# Mutations in a minibinder for Cu-Zn superoxide dismutase

The target was Cu-Zn superoxide dismutase, an enzyme that converts superoxide to oxygen and hydrogen peroxide. The site consisted mainly of β-strands, together with neighboring loops and a helical segment near the N-terminus.

Target sequence: MVRDRLRVMEQKINTITGTATFTEKNGKVTFVAKIAGLQPGIHAIHIHEKSDCSASDGSSAGGHWNPTFKKHGKWGIEEHHKGDIGNFTADEKGNGTITLTTDEWSIGGEDATKDILGKGLIVHQGADDFVSQPAGNAGARVACSAIIK

Starting binder, 64 residues: RVYERVFDDARANERARLRLEERFARVGDTLYLGFDFRDREDGSRTFTQVDPRTGDLYILRLRR

Predicted complex (target, then binder):
């Protein structure tokens, strides 16, 4: 069956913990993520095409969610993926937050180019450079979250 | 409160994660996501999920 164990870490917190929410109201979706235990510095966060976090390296989530067939870019410019959320900063204690409110997403609904259900949320080790195709050269996938119904 | 469970079996860990996601994924108009993190130093995996009604944090760790 399952072995329950308490594991003691001698170094700075190596365990990443976090929460993320998507809330739909008045035709907009507000995304909030709060993550602790990250290496200090800038981390990219993106929505990927599949809600599959089974692979340990995050590869099962696929590429960036890009239902409108645009180039990778910075959120808010004309050329960006629907999942091109962007960067956030983890402070010296490893804590980071990011919030985004947009009408480009929906939770369910008939427009598949807006519907975030069935997609995956990925935090990257490095920063999104906002220009490199297809993913902003953000590096390894260090956290995965399934956006499930 | 923080509840932590450590698993040696990857399939048991996955089933526990899916149960937490299913139980806590949606309240009203809000999706509450769990996060599956890879520990960069020891290679273990950690899933975290908040119970949106109580604020309790669940941590499921898969030992390497």

All structures and binding outcomes described here were computed rather than measured. Each candidate carried one mutation and was compared with the current lead, the best design up to that point.

## Ala12 to Glu

Ala12, in the binder's helix, had no stable contact with the target. When it was mutated to Glu, predicted affinity held steady. The glutamate found no partner either, which probably explains why the added charge was tolerated. The starting design remained the current lead.

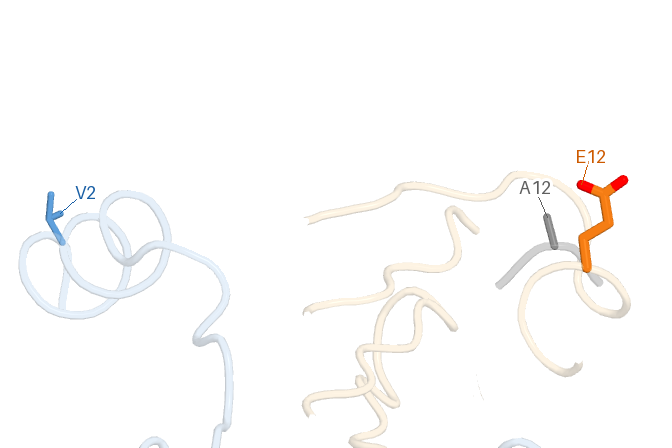
Ala12 to Glu, with the old side chain in gray, the new one in orange and target Val2 in blue. Here and below, any dashes link polar atoms that lie close in one sampled model; the text counts only contacts that most of the models share.

## Glu41 to Gln

Glu41 lay in a binder loop and only grazed target Gln11. Relative to the current lead, the predicted outcome for Gln was neutral. Gln41 made no lasting target contact, suggesting that the charge here mattered little, although binder Tyr3 now met target Leu6. The mutation was not kept.

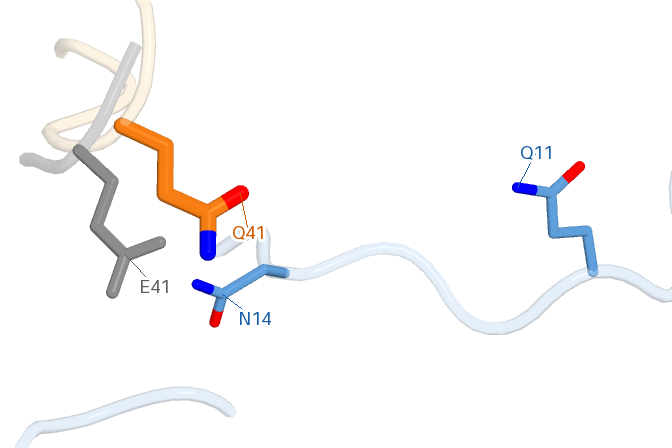
Glu41 to Gln, shown with target Gln11 and Asn14.

## Asp36 to Val

Asp36, in the binder's third strand, shared a backbone hydrogen bond with target Cys144. In short, Val at this position likely gave far better binding.

Val36 kept that bond and also packed against target Cys53. The binder repositioned, bringing its Phe35 against target Ile16 and Thr17 and letting its Arg40 hydrogen-bond to the backbone of target Ile13. Valine favors strand geometry, and its nonpolar side chain probably suited the cysteine better than a carboxylate did. This candidate became the current lead.

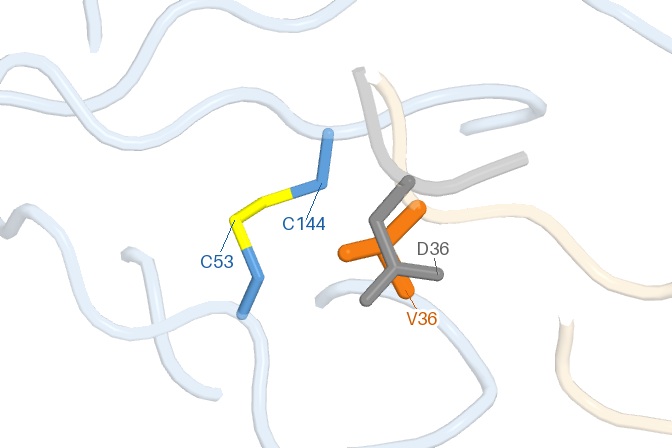
Asp36 to Val, shown with target Cys53 and Cys144.

## Arg45 to Lys

From the binder's fourth strand, Arg45 hydrogen-bonded to the backbone of target Ser54 and rested against Ser56. For the Lys variant, predicted binding strength shrank sharply.

Lys45 only brushed target Cys53, Ser54 and Ser56. The binder also moved, separating its Leu33 from target Leu121 and its Phe35 from target Ile16 and Thr17. Positive charge alone was apparently insufficient, and this target loop may require the reach and hydrogen-bonding geometry of arginine. Arg45 was retained.

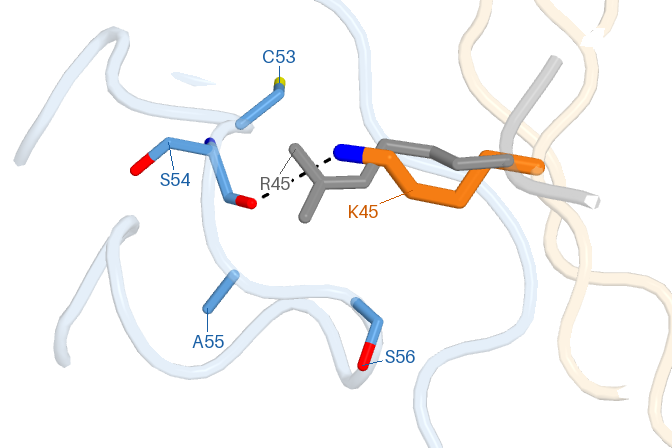
Arg45 to Lys, shown with target Cys53 through Ser56.

## Leu33 to Trp

Leu33, in the binder's second strand, paired with the backbone of target Ala20 and nestled among Ala20, Phe22, Leu121, Ser145 and Ile147. With Trp in its place, the binder was predicted to bind far less tightly.

No reliable bound arrangement emerged, so new contacts could not be assigned. The indole was probably too large for the mostly hydrophobic pocket that held leucine. The current lead was unchanged.

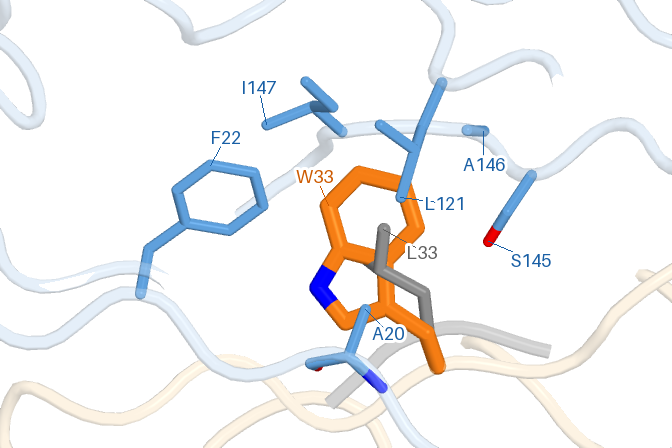
Leu33 to Trp, shown with target Ala20, Phe22, Leu121 and Ser145 through Ile147.

## Gly34 to Gln

Gly34 linked the binder's second and third strands, and its backbone hydrogen-bonded to target Ser145. On mutation to Gln, predicted affinity fell steeply.

The bond survived, but the binder sat differently. Its Phe35 left target Ile16 and Thr17, and its Phe37 left target Thr15. New contacts, including a salt bridge from binder Glu4 to target Arg7, evidently did not compensate. This junction may need glycine's small size or backbone freedom, and Gly34 was kept.

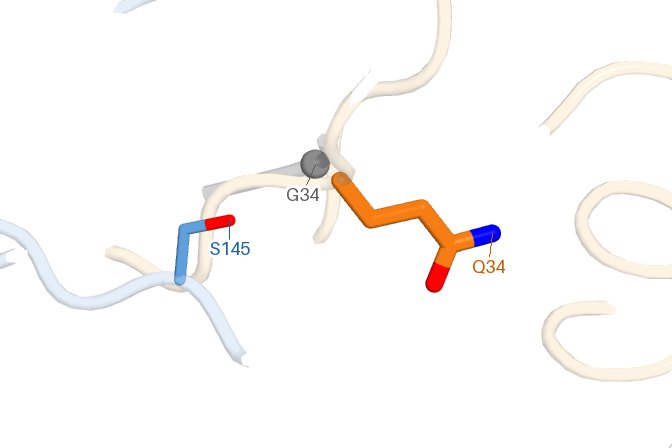
Gly34 to Gln, shown with target Ser145.

## Thr30 to Phe

Thr30, in the binder's second strand, lay against target Thr21 and hydrogen-bonded to Thr23. Compared with the current lead, the predicted outcome for Phe was a large loss.

The variant could not be placed on the target with confidence. Phenylalanine has no hydroxyl, and its ring plausibly crowded a surface better matched by a small polar residue. The mutation was dropped.

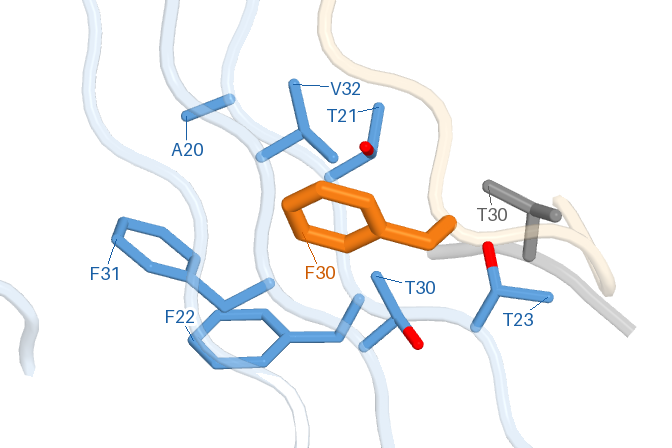
Thr30 to Phe, overlaid on the earlier design's bound position, with target Ala20 through Thr23 and target Thr30 through Val32.

## Tyr32 to Asn

Tyr32, also in the binder's second strand, leaned on target Thr21. In brief, Asn here likely meant far worse binding.

Asn32 still touched Thr21, but the interface rearranged. Binder Leu33 lost target Leu121 and Ser145, while binder Phe35 exchanged target Ile16 for Leu121, Val123 and Ala143. The aromatic ring may have helped seat the strand in this particular design. Tyr32 was retained.

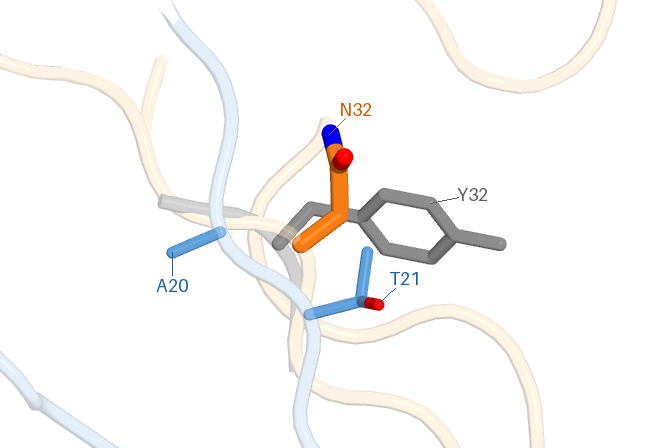
Tyr32 to Asn, shown with target Ala20 and Thr21.

## Tyr32 to Val

The same binder tyrosine, resting on target Thr21, was next mutated to Val. For this variant, computed binding strength dropped substantially.

Val32 preserved the Thr21 contact, yet the binder was displaced. Its Phe35 lost target Ile16 and Thr17, and its Arg40 lost the bond to target Ile13. Because valine suits strands, poor strand propensity was unlikely to explain both results at this position, and the local contacts offered no clear cause. The current lead stood.

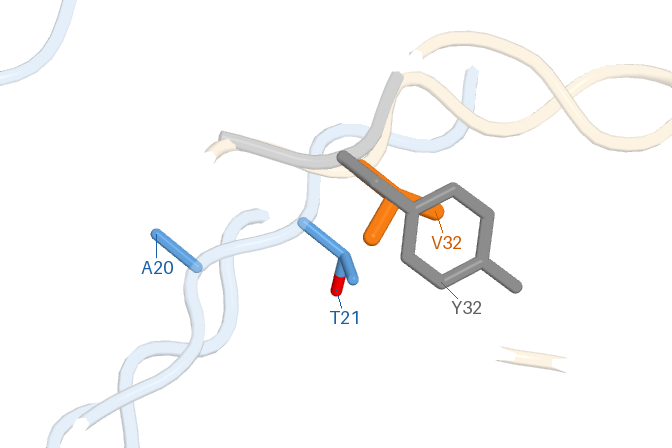
Tyr32 to Val, shown with target Ala20 and Thr21.

## Arg38 to Phe

Arg38, in the binder's third strand, made only glancing contact with target Ser56. With Phe, the modelled binder appeared to bind more tightly.

Phe38 settled between target Ser56, Asp57 and Gly58 and the strand bearing Val142, Ala143 and Cys144, and it formed a backbone hydrogen bond with Val142. As the binder adjusted, its Phe35 gained target Leu121 and released Ile16, while its Leu33 lost target Leu121 and Ser145. The flat ring probably filled a groove that arginine had left largely vacant, helping to extend the strand pairing. This candidate, carrying Val36 and Phe38, became the current lead.

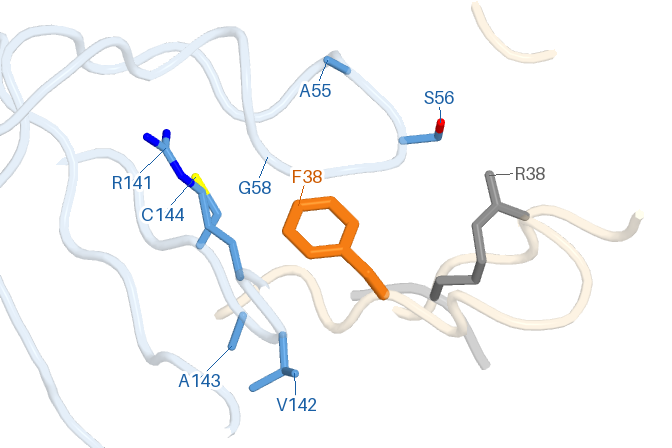
Arg38 to Phe, shown with target Ala55, Ser56, Gly58 and Arg141 through Cys144.

## Phe38 to Tyr

Binder Phe38 contacted target Ser56 through Gly58 and Val142 through Cys144. When it was changed to Tyr, expected affinity stayed about level.

Tyr38 reproduced those contacts and added a hydrogen bond to the backbone of target Cys53. The shared ring presumably supplied the benefit, with the new bond perhaps only repaying the cost of removing water from the hydroxyl. Phe38 was kept.

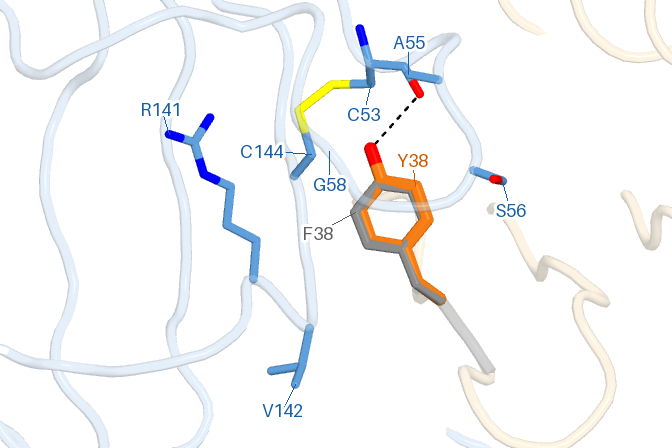
Phe38 to Tyr, shown with target residues including Cys53, Ser56, Gly58, Val142 and Cys144.

## Arg26 to Ile

Arg26, in the loop after the binder's helix, lightly touched target Ile107, Leu117, Ile148 and Lys149. Against the current lead, the computed result for Ile was a large loss.

Ile26 had no persistent target contact, and the binder changed position. Binder Val2, Ala25 and Arg45 lost their packing with target Met9, Ile148 and Ser56, respectively. A long, flexible cation may have suited the target's C-terminal end better than a branched hydrophobe, although arginine's faint contacts did not explain the size of the effect. Arg26 was retained.

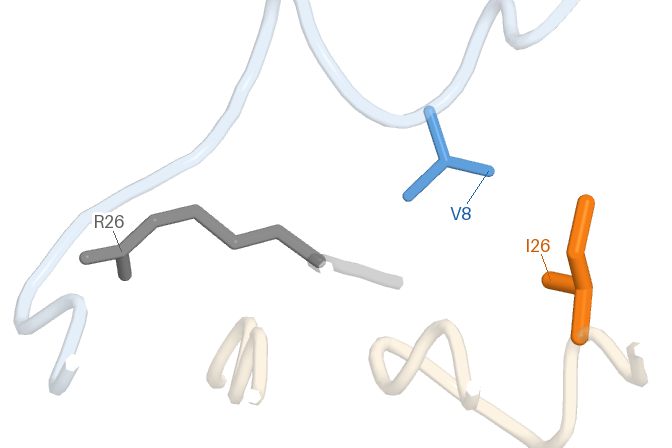
Arg26 to Ile, with the old binder superimposed on the new bound position and target Val8 drawn.

## Tyr32 to Asn alongside Phe38

Binder Tyr32 still lay against target Thr21 when Asn was introduced into the design containing Phe38. For this variant, predicted binding strength persisted.

Asn32 merely skimmed target Ala20 and Thr21, and the earlier rearrangement did not recur. The two Asn32 candidates differed only at position 38, suggesting that anchoring by Phe38 made the tyrosine less important. The current lead kept Tyr32.

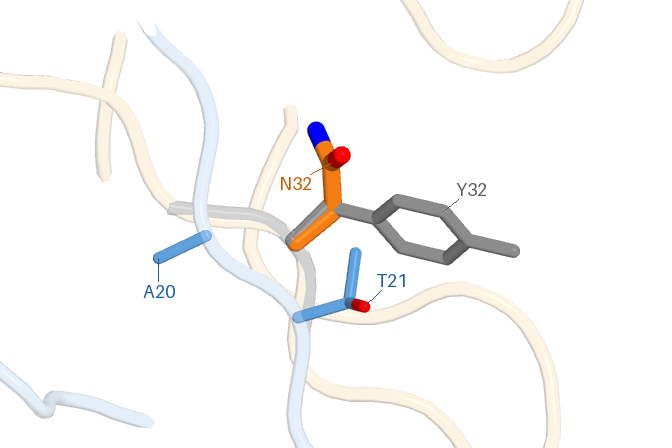
Tyr32 to Asn, drawn beside target Ala20 and Thr21.

## Asp29 to Gln

Asp29, in the loop before the binder's second strand, formed a backbone hydrogen bond with target Glu24. In short, Gln likely left binding unchanged.

Gln29 made the same bond, and binder Arg1 picked up a contact with target Val8. An interaction between backbones probably depended little on which side chain was present. The mutation was not carried forward.

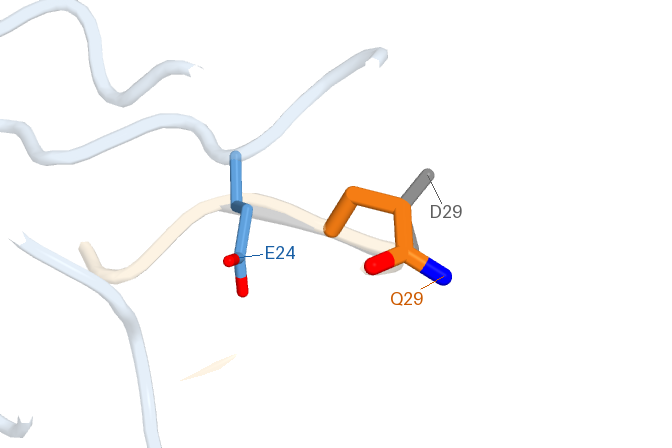
Asp29 to Gln, shown with target Glu24.

## Glu21 to Leu

Glu21, in the binder's helix, was in marginal contact with target Ala146 and Ile148. With Leu, the binder was predicted to hold the target more tightly.

Leu21 packed against Ile148, although binder Leu31 lost its packing with target Phe22. An aliphatic side chain probably complemented this nonpolar patch better than a charged one. The candidate became the current lead, adding Leu21 to Val36 and Phe38.

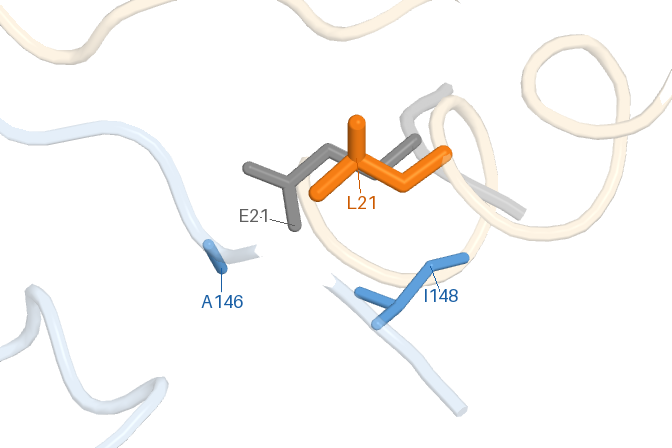
Glu21 to Leu, shown with target Ala146 and Ile148.

## Arg40 to Ser

Arg40 reached from a binder loop to lie against target Ala140. When it was mutated to Ser, predicted affinity fell. Ser40 maintained no contact with the target, presumably because it was too short to span the gap. Arg40 was kept.

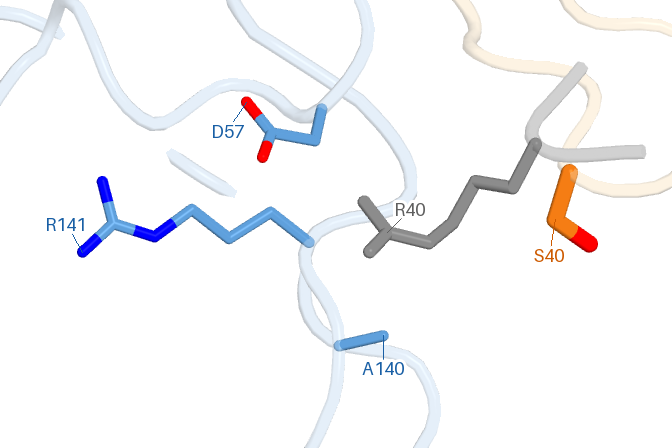
Arg40 to Ser, shown with target Asp57, Ala140 and Arg141.

## Arg45 to Ile

In the current lead, Arg45 still bonded to the backbone of target Ser54 and contacted Ser56. By comparison, the predicted outcome for Ile was a large loss.

Ile45 preserved the packing with Ser56 but could not supply the hydrogen bond. Lysine had kept the charge and isoleucine the packing, so the bond that both lacked was the likeliest common cause. Arg45 stayed in place.

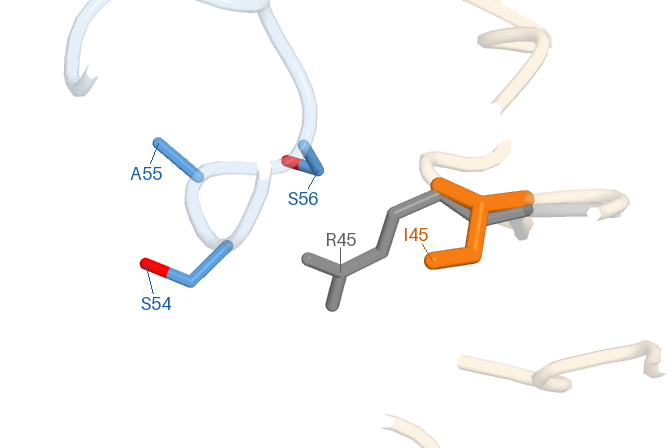
Arg45 to Ile, shown with target Ser54, Ala55 and Ser56.

## Phe37 to Asp

Phe37, in the binder's third strand, sat among target Ile16, Thr17, Gly18, Ile35 and Ala143. Put briefly, Asp likely made binding far worse.

Asp37 touched only target Thr15 and Ile16. Despite some new contacts elsewhere, binder Val2 and Arg40 parted from target Met9 and Ala140, and binder Thr48 lost its bond to the backbone of target Gly18. The mutation probably uncovered a hydrophobic patch while placing a charge beside it, and it was not kept.

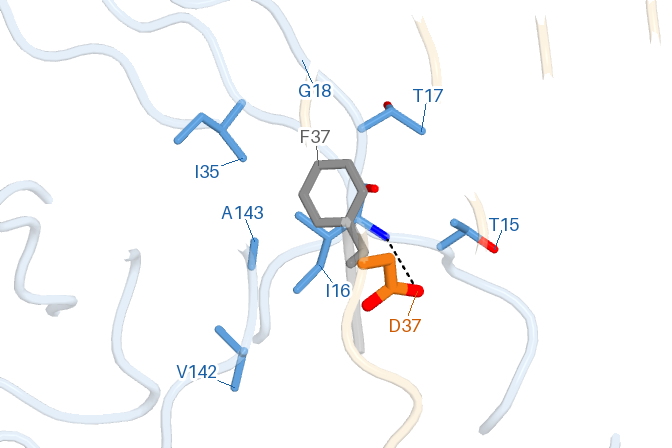
Phe37 to Asp, shown with target Thr15 through Gly18, Ile35, Val142 and Ala143.

## Glu21 to Leu, Asp36 to Val and Arg38 to Phe combined

The best design overall carried these three mutations. It was predicted to bind far better than the starting design, and its interface was modelled with confidence.

Final binder sequence: RVYERVFDDARANERARLRLLERFARVGDTLYLGFVFFDREDGSRTFTQVDPRTGDLYILRLRR

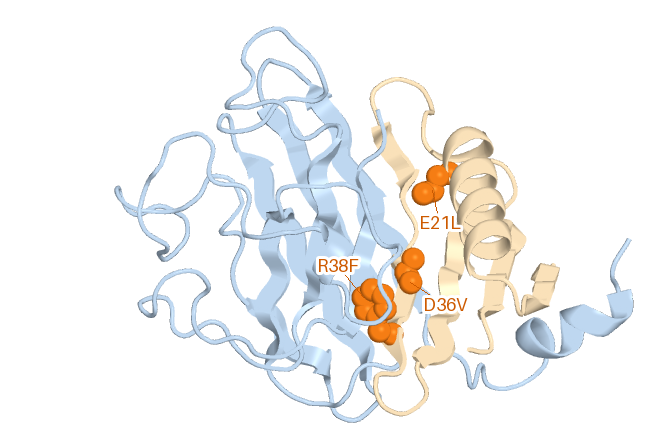
The whole final complex, with the target in pale blue, the binder in pale orange and the mutated side chains Leu21, Val36 and Phe38 as orange spheres.

The predictions favored a binder that paired its backbone with two target strands. Binder Asp29, Leu31 and Leu33 bonded to target Glu24, Phe22 and Ala20, while binder Val36 and Phe38 bonded to target Cys144 and Val142. Nonpolar side chains filled in around this framework. The preferred binder residues were leucine at 33, a large hydrophobic ring at 37, valine at 36, Phe or Tyr at 38, and leucine at 21 facing target Ile148. Binder Phe35 also packed extensively but was never varied.

Around that core, the predictions favored a small hydrogen-bonding residue at binder position 30, glycine at 34, and arginine at 26, 40 and 45, where it could reach target loops. Positions 12, 29 and 41 tolerated the mutations tried, whereas position 32 accepted Asn only alongside Phe38. They disfavored added bulk at 30, 33 or 34, acidic side chains at 21, 36 or 37, and shorter replacements for those three arginines, including lysine at 45.